Antibody mutations against an Anaerofustis thioredoxin family protein

The target is a thioredoxin family protein from Anaerofustis: MKEDLNIIILTTNWCPHCRKMERVLDNLGVKYKNYDIYKNSEITNKYPLLKLPTTYFLKGEEVVFLIKGTKEEKEVKSLIDKYFV

The starting antibody Fv, numbered sequentially along each chain, is: VH: DVQLQESGPSLVKPSQTLSLTCSVTGDSKSGSKISWIRKFPGNRLEYMGYVVPPGITEYNPSLKSRISITRDTSKNQYYLDLNSVTTEDTATYYCANYNKGYWGQGTLVTVSA VL: DIVLTQSPATLSVTPGNSVSLSCRASQSIYILLHWYQQKSHESPRLLIKYLSLRQSGIPSRFRGRGRGTRFRLSINSVETEDFGMYFCQQVLDTPYTFGGGTKLEIK

In silico complex, binder last:
Amino acid sequence: MKEDLNIIILTTNWCPHCRKMERVLDNLGVKYKNYDIYKNSEITNKYPLLKLPTTYFLKGEEVVFLIKGTKEEKEVKSLIDKYFV
Amino acid sequence: DVQLQESGPSLVKPSQTLSLTCSVTGDSKSGSKISWIRKFPGNRLEYMGYVVPPGITEYNPSLKSRISITRDTSKNQYYLDLNSVTTEDTATYYCANYNKGYWGQGTLVTVSA
Amino acid sequence: DIVLTQSPATLSVTPGNSVSLSCRASQSIYILLHWYQQKSHESPRLLIKYLSLRQSGIPSRFRGRGRGTRFRLSINSVETEDFGMYFCQQVLDTPYTFGGGTKLEIK
Repeated sequence: MKEDLNIIILTTNWCPHCRKMERVLDNLGVKYKNYDIYKNSEITNKYPLLKLPTTYFLKGEEVVFLIKGTKEEKEVKSLIDKYFV
Repeated sequence: DVQLQESGPSLVKPSQTLSLTCSVTGDSKSGSKISWIRKFPGNRLEYMGYVVPPGITEYNPSLKSRISITRDTSKNQYYLDLNSVTTEDTATYYCANYNKGYWGQGTLVTVSA
Repeated sequence: DIVLTQSPATLSVTPGNSVSLSCRASQSIYILLHWYQQKSHESPRLLIKYLSLRQSGIPSRFRGRGRGTRFRLSINSVETEDFGMYFCQQVLDTPYTFGGGTKLEIK
């Protein structure tokens, strides 16, 4: 288990790319929190939506990197390994 | 809450580098996005670019060869550098906190020989 | 670049009446639109982000609606403090372009 890795994904309920990115994260076996920006509007004050979806990779409260939109499973794993190993 | 203040020269000569500082006071937590926007004579707004933690930037493609946005988190300051300016770069320059939509008061920069 | 076209350029209204300001995008931007107000001698103020998320301190008479390429900012029962410039901004992709603005003025 990677210590300190927290993943937040900002989504809307109708967004196909949001579902695609969630599947990527699920396939990698990582835990993440999904925030629908209309159900949790305050989240955008701290973590802005830059594209649908936007995924933040955190160490504690620190943003280490983020992904705008979707990326393929292999690429996401490479980024996690680069910054959280 | 968050306050932003732009500072730098009000007059820059053509071909030089325009350098501005945005000083941010108040709590600037993780995830904050600082943008630079300019307003030309005639009230047209142009988005220039942003920086977000841990230093990720994205620039207006029309400026990409000449623009740099950087930050110093220890001073809570953000910097705009625009190289090779011409008189067409005369504008009021704003820094803004994208997350909450607070803008600085703006600083007029005139590019003139 | 994504072009935003705001109309009308000027909208005259008597306080107490309701208005609707238009913003049209040259391509779909989904819900990724912000609305700003700029009063004379002030910096722009964010009213609404991501189509309909009203910012803290913004009265409920301001409402954003639309999707895709056609957007409107509604102001119910305009108050004298509401006069000024209104800008839309798309936040789908860089550059995050602005519309040309609508001036809301007293009739």

All structures and binding outcomes here are computed, not measured.

Heavy V52 and P53 graze target L66 and V63, respectively, and light L53 rests on target Y38 and S41. In which direction does heavy V52→A/heavy P53→V/light L53→I push predicted binding?

Prediction: Downward, so the starting design remains the current lead. Heavy A52 brushes target L50, heavy V53 brushes target V63 and L66, and light I53 keeps the leucine's partners. These small shifts do not explain the loss.

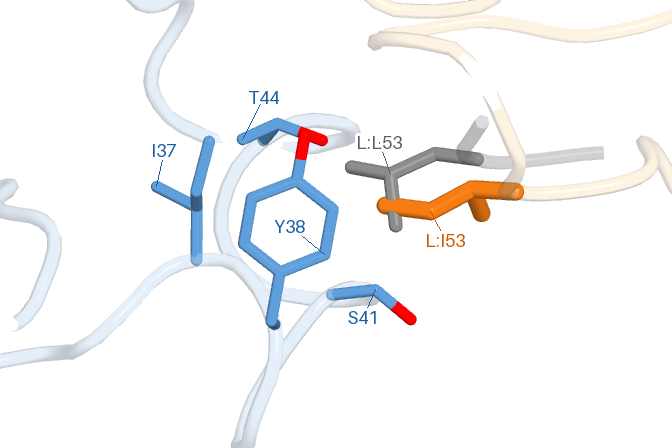
Light L53→I beside target I37, Y38, S41 and T44, with the old side chain gray, the new one orange and the target residues blue. The close-ups each come from a single predicted structure, whose polar contacts are dashed; a bond that most other predictions lack is treated as absent in the text.

Heavy S30 and P53 skim target K46 and V63, respectively, while light T94 has no steady partner. What is the net effect of heavy S30→P/heavy P53→V/light T94→D on modelled binding?

Prediction: A net gain, and this mutant becomes the current lead. Heavy P30 settles against target K46 and Y47, heavy V53 grazes target V63 and L66, and light D94 just reaches target K68. Nearby, heavy P54 meets target F65, and light D93 forms a salt bridge with target K51. Proline's rigid ring and added negative charge near the lysines may both help, but neither is tested alone.

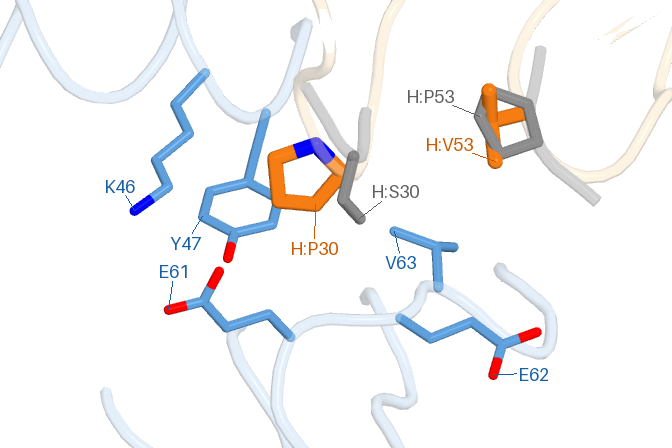
Heavy S30→P/heavy P53→V with target K46, Y47, E61, E62 and V63.

Heavy P30 sits against target K46 and Y47, light L32 touches target L52, and light D93 pairs with target K51. With heavy P30→I/light L32→P/light D93→P, would you expect a stronger or weaker binder?

Prediction: Weaker. Heavy I30 shifts to target E61, and neither new proline holds a steady contact. Light I31 and L92 pick up target L52 and K51, respectively, but apparently cannot compensate. Two prolines may also strain the light-chain loops.

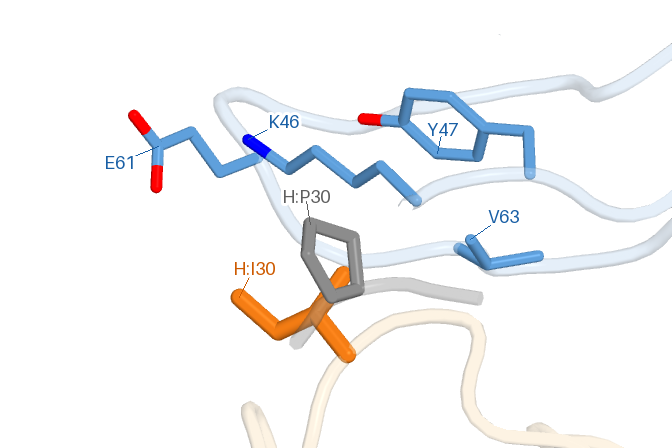
Heavy P30→I with target K46, Y47, E61 and V63.

Light Y96 hydrogen-bonds to the backbone of target L50. Give a verdict on light Y96→W: is computed binding tighter, looser or the same?

Prediction: Looser. Tryptophan lies against target L50 without that bond, and heavy K33 and Y50 lose their packing on the same leucine. The larger ring probably crowds a spot where both antibody chains converge.

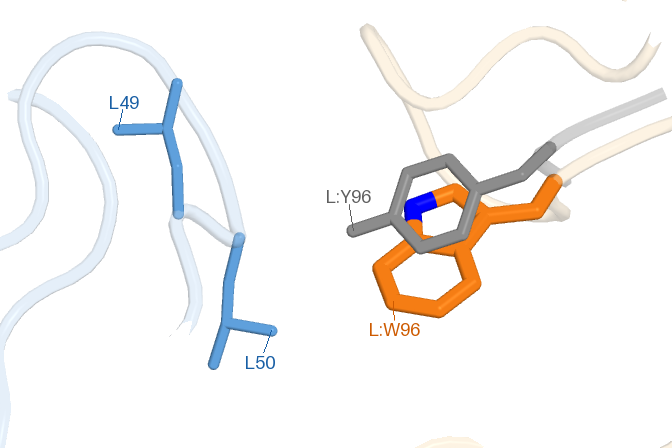
Light Y96→W with target L49 and L50.

Light Y30 leans on target W14. What does light Y30→H do to predicted affinity?

Prediction: Raises it, and the mutation joins the current lead. Histidine also lies against target W14. Its smaller aromatic ring may fit the tryptophan better, though the unchanged contacts leave the cause open.

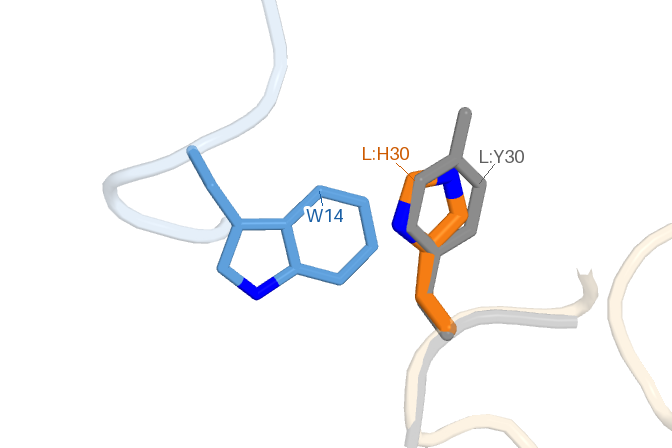
Light Y30→H with target W14.

Heavy P54 skims target V63 through L66, heavy N99 rests on target N45 and P48, and light L53 meets target Y38. In which direction does heavy P54→F/heavy N99→H/light L53→V push modelled binding?

Prediction: Sharply downward. Heavy F54 packs against target V63 and L66. Heavy H99 touches target N45 and bonds to its backbone but gives up P48, while light V53 leaves target Y38 and only grazes S41. The lost packing may outweigh whatever phenylalanine adds.

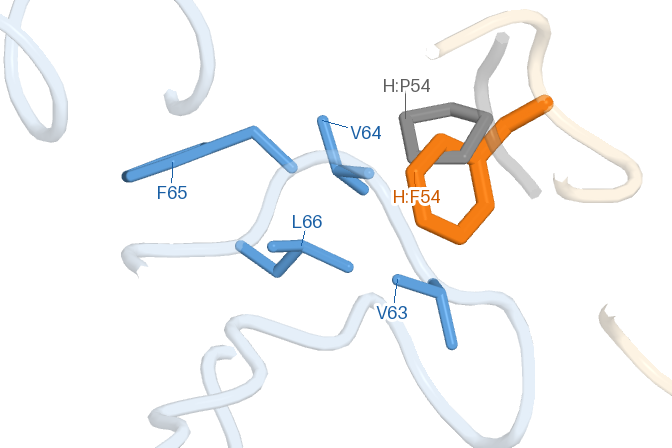
Heavy P54→F with target V63, V64, F65 and L66.

Heavy P30 contacts target K46, and light Y96 bonds to the target L50 backbone. What is the computed net effect on binding when the current lead takes heavy P30→K/light Y96→R?

Prediction: A large net loss. Heavy K30 finds no steady partner. Light R96 keeps the backbone bond, but heavy Y50 comes off target L50, and light S52 loses a hydrogen bond to target Y38. Two added positive charges may be unwelcome on a face bearing several lysines.

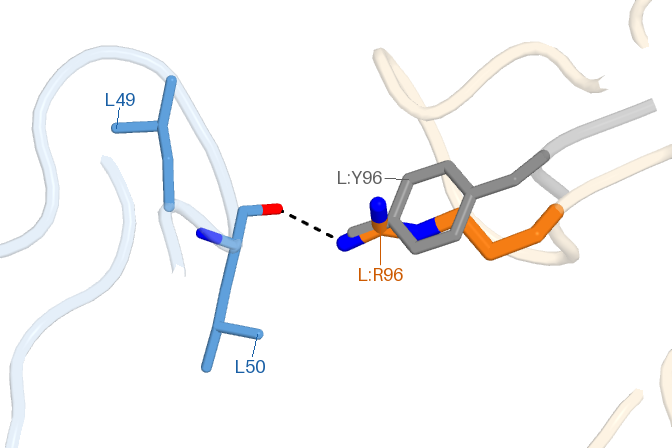
Light Y96→R with target L49 and L50.

Heavy I56 lies on target L66, and light H30 on target W14. Would you expect heavy I56→H/light H30→L to give a stronger or weaker binder?

Prediction: Much weaker. Both positions keep their partners, and although light S52 loses its bond to target Y38, the heavy chain gains packing elsewhere, so the contacts explain little. The chemistry may be mismatched, with a polar ring now facing leucine and an aliphatic group facing tryptophan.

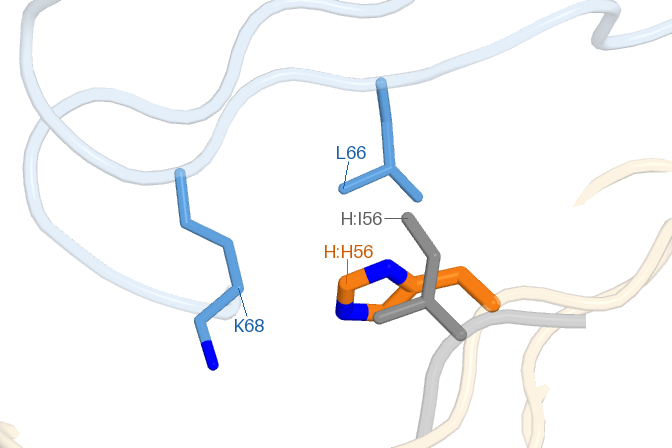
Heavy I56→H with target L66 and K68.

Light I31 rests on target Y38, light D93 grazes target K51, and light Y96 bonds to the target L50 backbone. Give a verdict on light I31→V/light D93→W/light Y96→F: is predicted binding tighter, looser or the same?

Prediction: Far looser. Light V31 stays on target Y38, and light W93 lies against target K51 but offers it no opposite charge. Light F96, lacking tyrosine's hydroxyl, merely brushes target L50, and the light S52 bond to target Y38 disappears. Losing these polar interactions plausibly contributes.

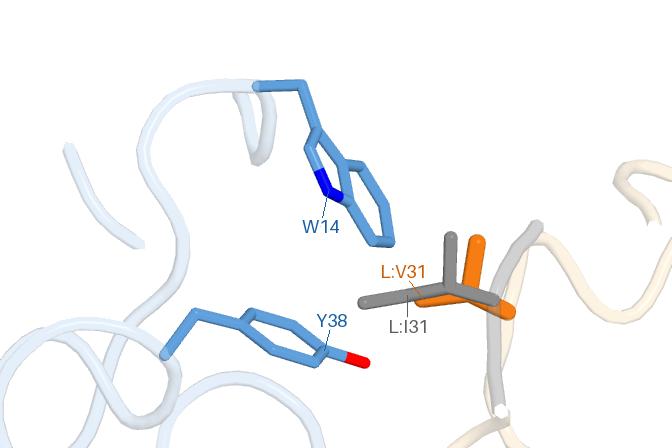
Light I31→V with target W14 and Y38.

Heavy K33 lies across target P48 and L50, and light I31 touches target Y38. What does heavy K33→I/light I31→K do to modelled affinity?

Prediction: Raises it, and both mutations enter the current lead. Heavy I33 keeps the same partners, light K31 turns to target W14, and heavy I56 moves from target L66 to F65. Heavy P30 gains target E61 and E62. Isoleucine probably suits the nonpolar patch better than a charged lysine does, while lysine can lie favorably along a tryptophan ring, but either mutation could be responsible. The light S52 bond vanishes here too, so it seems dispensable.

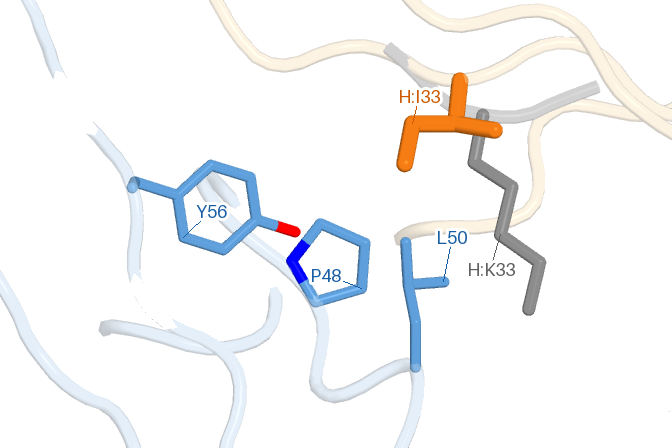
Heavy K33→I with target P48, L50 and Y56.

Heavy N99 bonds to the backbone of target N45 and K46 and touches N45 and P48. Light L32 meets target L49 and L52. Light Y50 nestles among target I37, Y38, T44 and L49, with hydrogen bonds to Y38 and L49. In which direction does heavy N99→Q/light L32→S/light Y50→R push computed binding?

Prediction: Steeply downward. Heavy Q99 keeps the packing but loses the bonds, and light S32 only skims target W14 and L52. Light R50 retains its hydrogen bonds but releases target I37 and T44. All three sites give something up, so the cost may be shared.

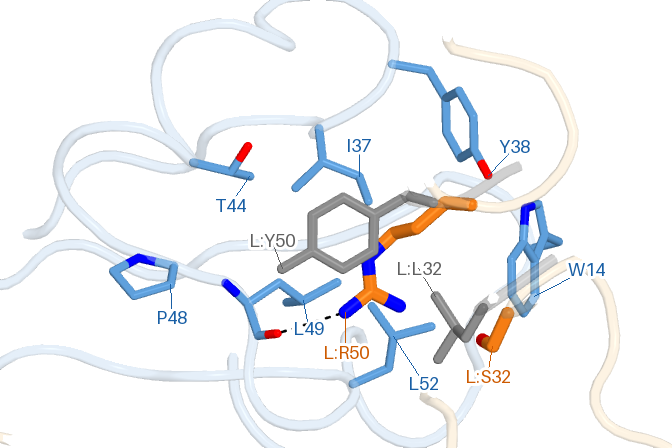
Light Y50→R/light L32→S with target W14, I37, Y38, T44, L49 and L52.

Heavy P30 rests on target E61 and E62, heavy K100 touches target N45, and light D93 pairs with target K51. What is the net effect of heavy P30→H/heavy K100→L/light D93→E on predicted binding?

Prediction: A net loss. Heavy H30 hydrogen-bonds to target E62 but leaves E61, and heavy L100 stays on target N45. Light E93 loses the salt bridge despite keeping its charge, which suggests that side-chain length matters there.

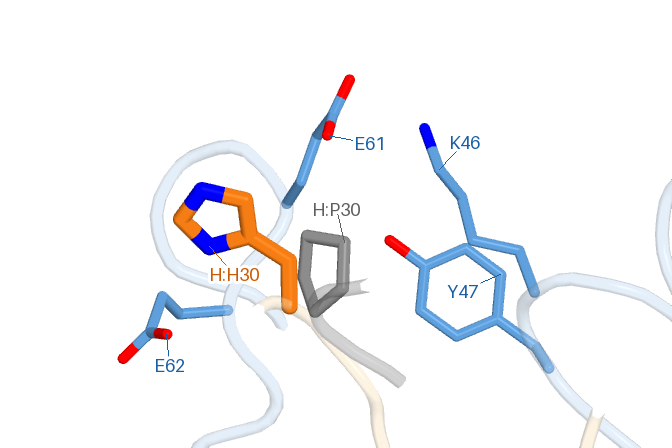
Heavy P30→H with target K46, Y47, E61 and E62.

Light L32 sits against target L49 and L52. If light L32→G is made, would you expect a stronger or weaker binder?

Prediction: Much weaker. Glycine makes no steady contact, and nothing else fills in. Removing the side chain probably leaves a hole in a hydrophobic cluster of leucines.

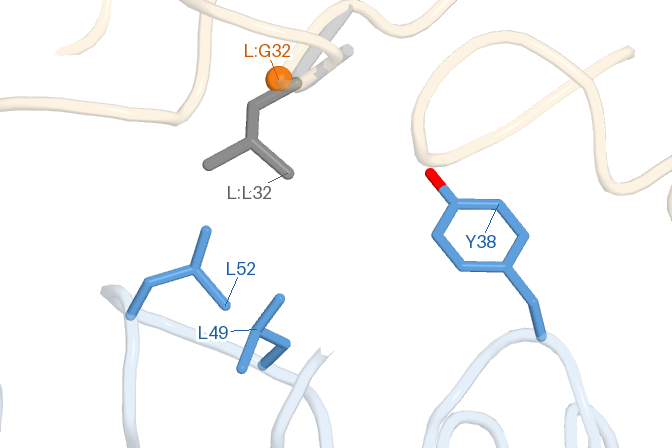
Light L32→G with target Y38, L49 and L52.

Heavy Y98 covers target P48 and L50. Give a verdict on heavy Y98→R: is modelled binding tighter, looser or the same?

Prediction: About the same, so the current lead keeps tyrosine. Arginine covers both residues and adds a bond to the target L49 backbone. Its long chain seems to stand in for the ring, while the cost of burying a charge may offset the new bond.

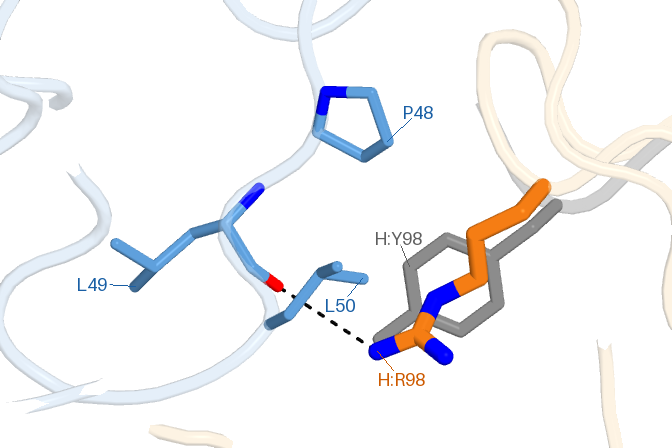
Heavy Y98→R with target P48, L49 and L50.

Light Y96 still bonds to the target L50 backbone. What does light Y96→D do to predicted affinity?

Prediction: Reduces it. Aspartate has no steady partner, probably because it is too short to reach, and heavy N99 loses its packing against target N45.

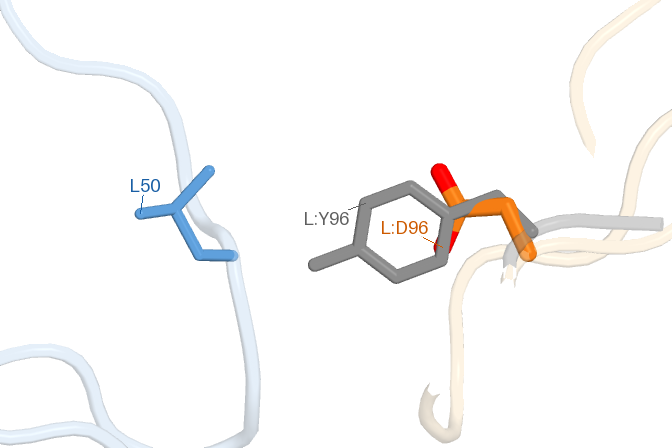
Light Y96→D with target L50.

The best design carries heavy S30→P/heavy K33→I/heavy P53→V/light Y30→H/light I31→K/light T94→D. It is predicted to bind far better than the start, with a confidently modelled interface.

Its sequence is: VH: DVQLQESGPSLVKPSQTLSLTCSVTGDSKPGSIISWIRKFPGNRLEYMGYVVVPGITEYNPSLKSRISITRDTSKNQYYLDLNSVTTEDTATYYCANYNKGYWGQGTLVTVSA VL: DIVLTQSPATLSVTPGNSVSLSCRASQSIHKLLHWYQQKSHESPRLLIKYLSLRQSGIPSRFRGRGRGTRFRLSINSVETEDFGMYFCQQVLDDPYTFGGGTKLEIK

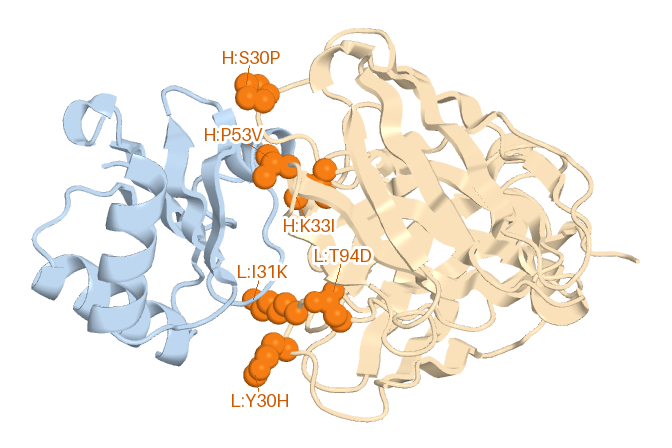
The whole final complex, with the target pale blue, the antibody pale orange and the side chains that differ from the start as orange spheres.

The predictions favor a binder that surrounds the target's P48 to L52 loop with nonpolar surface while bonding to its backbone. Single mutations support leucine at light 32 and tyrosine at light 96 most directly. Isoleucine fits at heavy 33, and heavy 98 accepts tyrosine or arginine. Against target W14, histidine is preferred to tyrosine at light 30, with light K31 alongside.

The remaining preferences rest on grouped mutations or contacts alone. They include aromatic light Y50 and aliphatic light L53 around target Y38, the short amide of heavy N99 at the target N45 and K46 backbone, proline at heavy 30, and nonpolar heavy 52, 53 and 56 along target V63 to L66. Acidic side chains meet the lysines, with light D93 at target K51 and both light D94 and heavy E58 at target K68.

The predictions argue against shrinking light 32 or replacing light Y96 and, less certainly, against lengthening light D93 or heavy N99, even when the chemistry is conserved.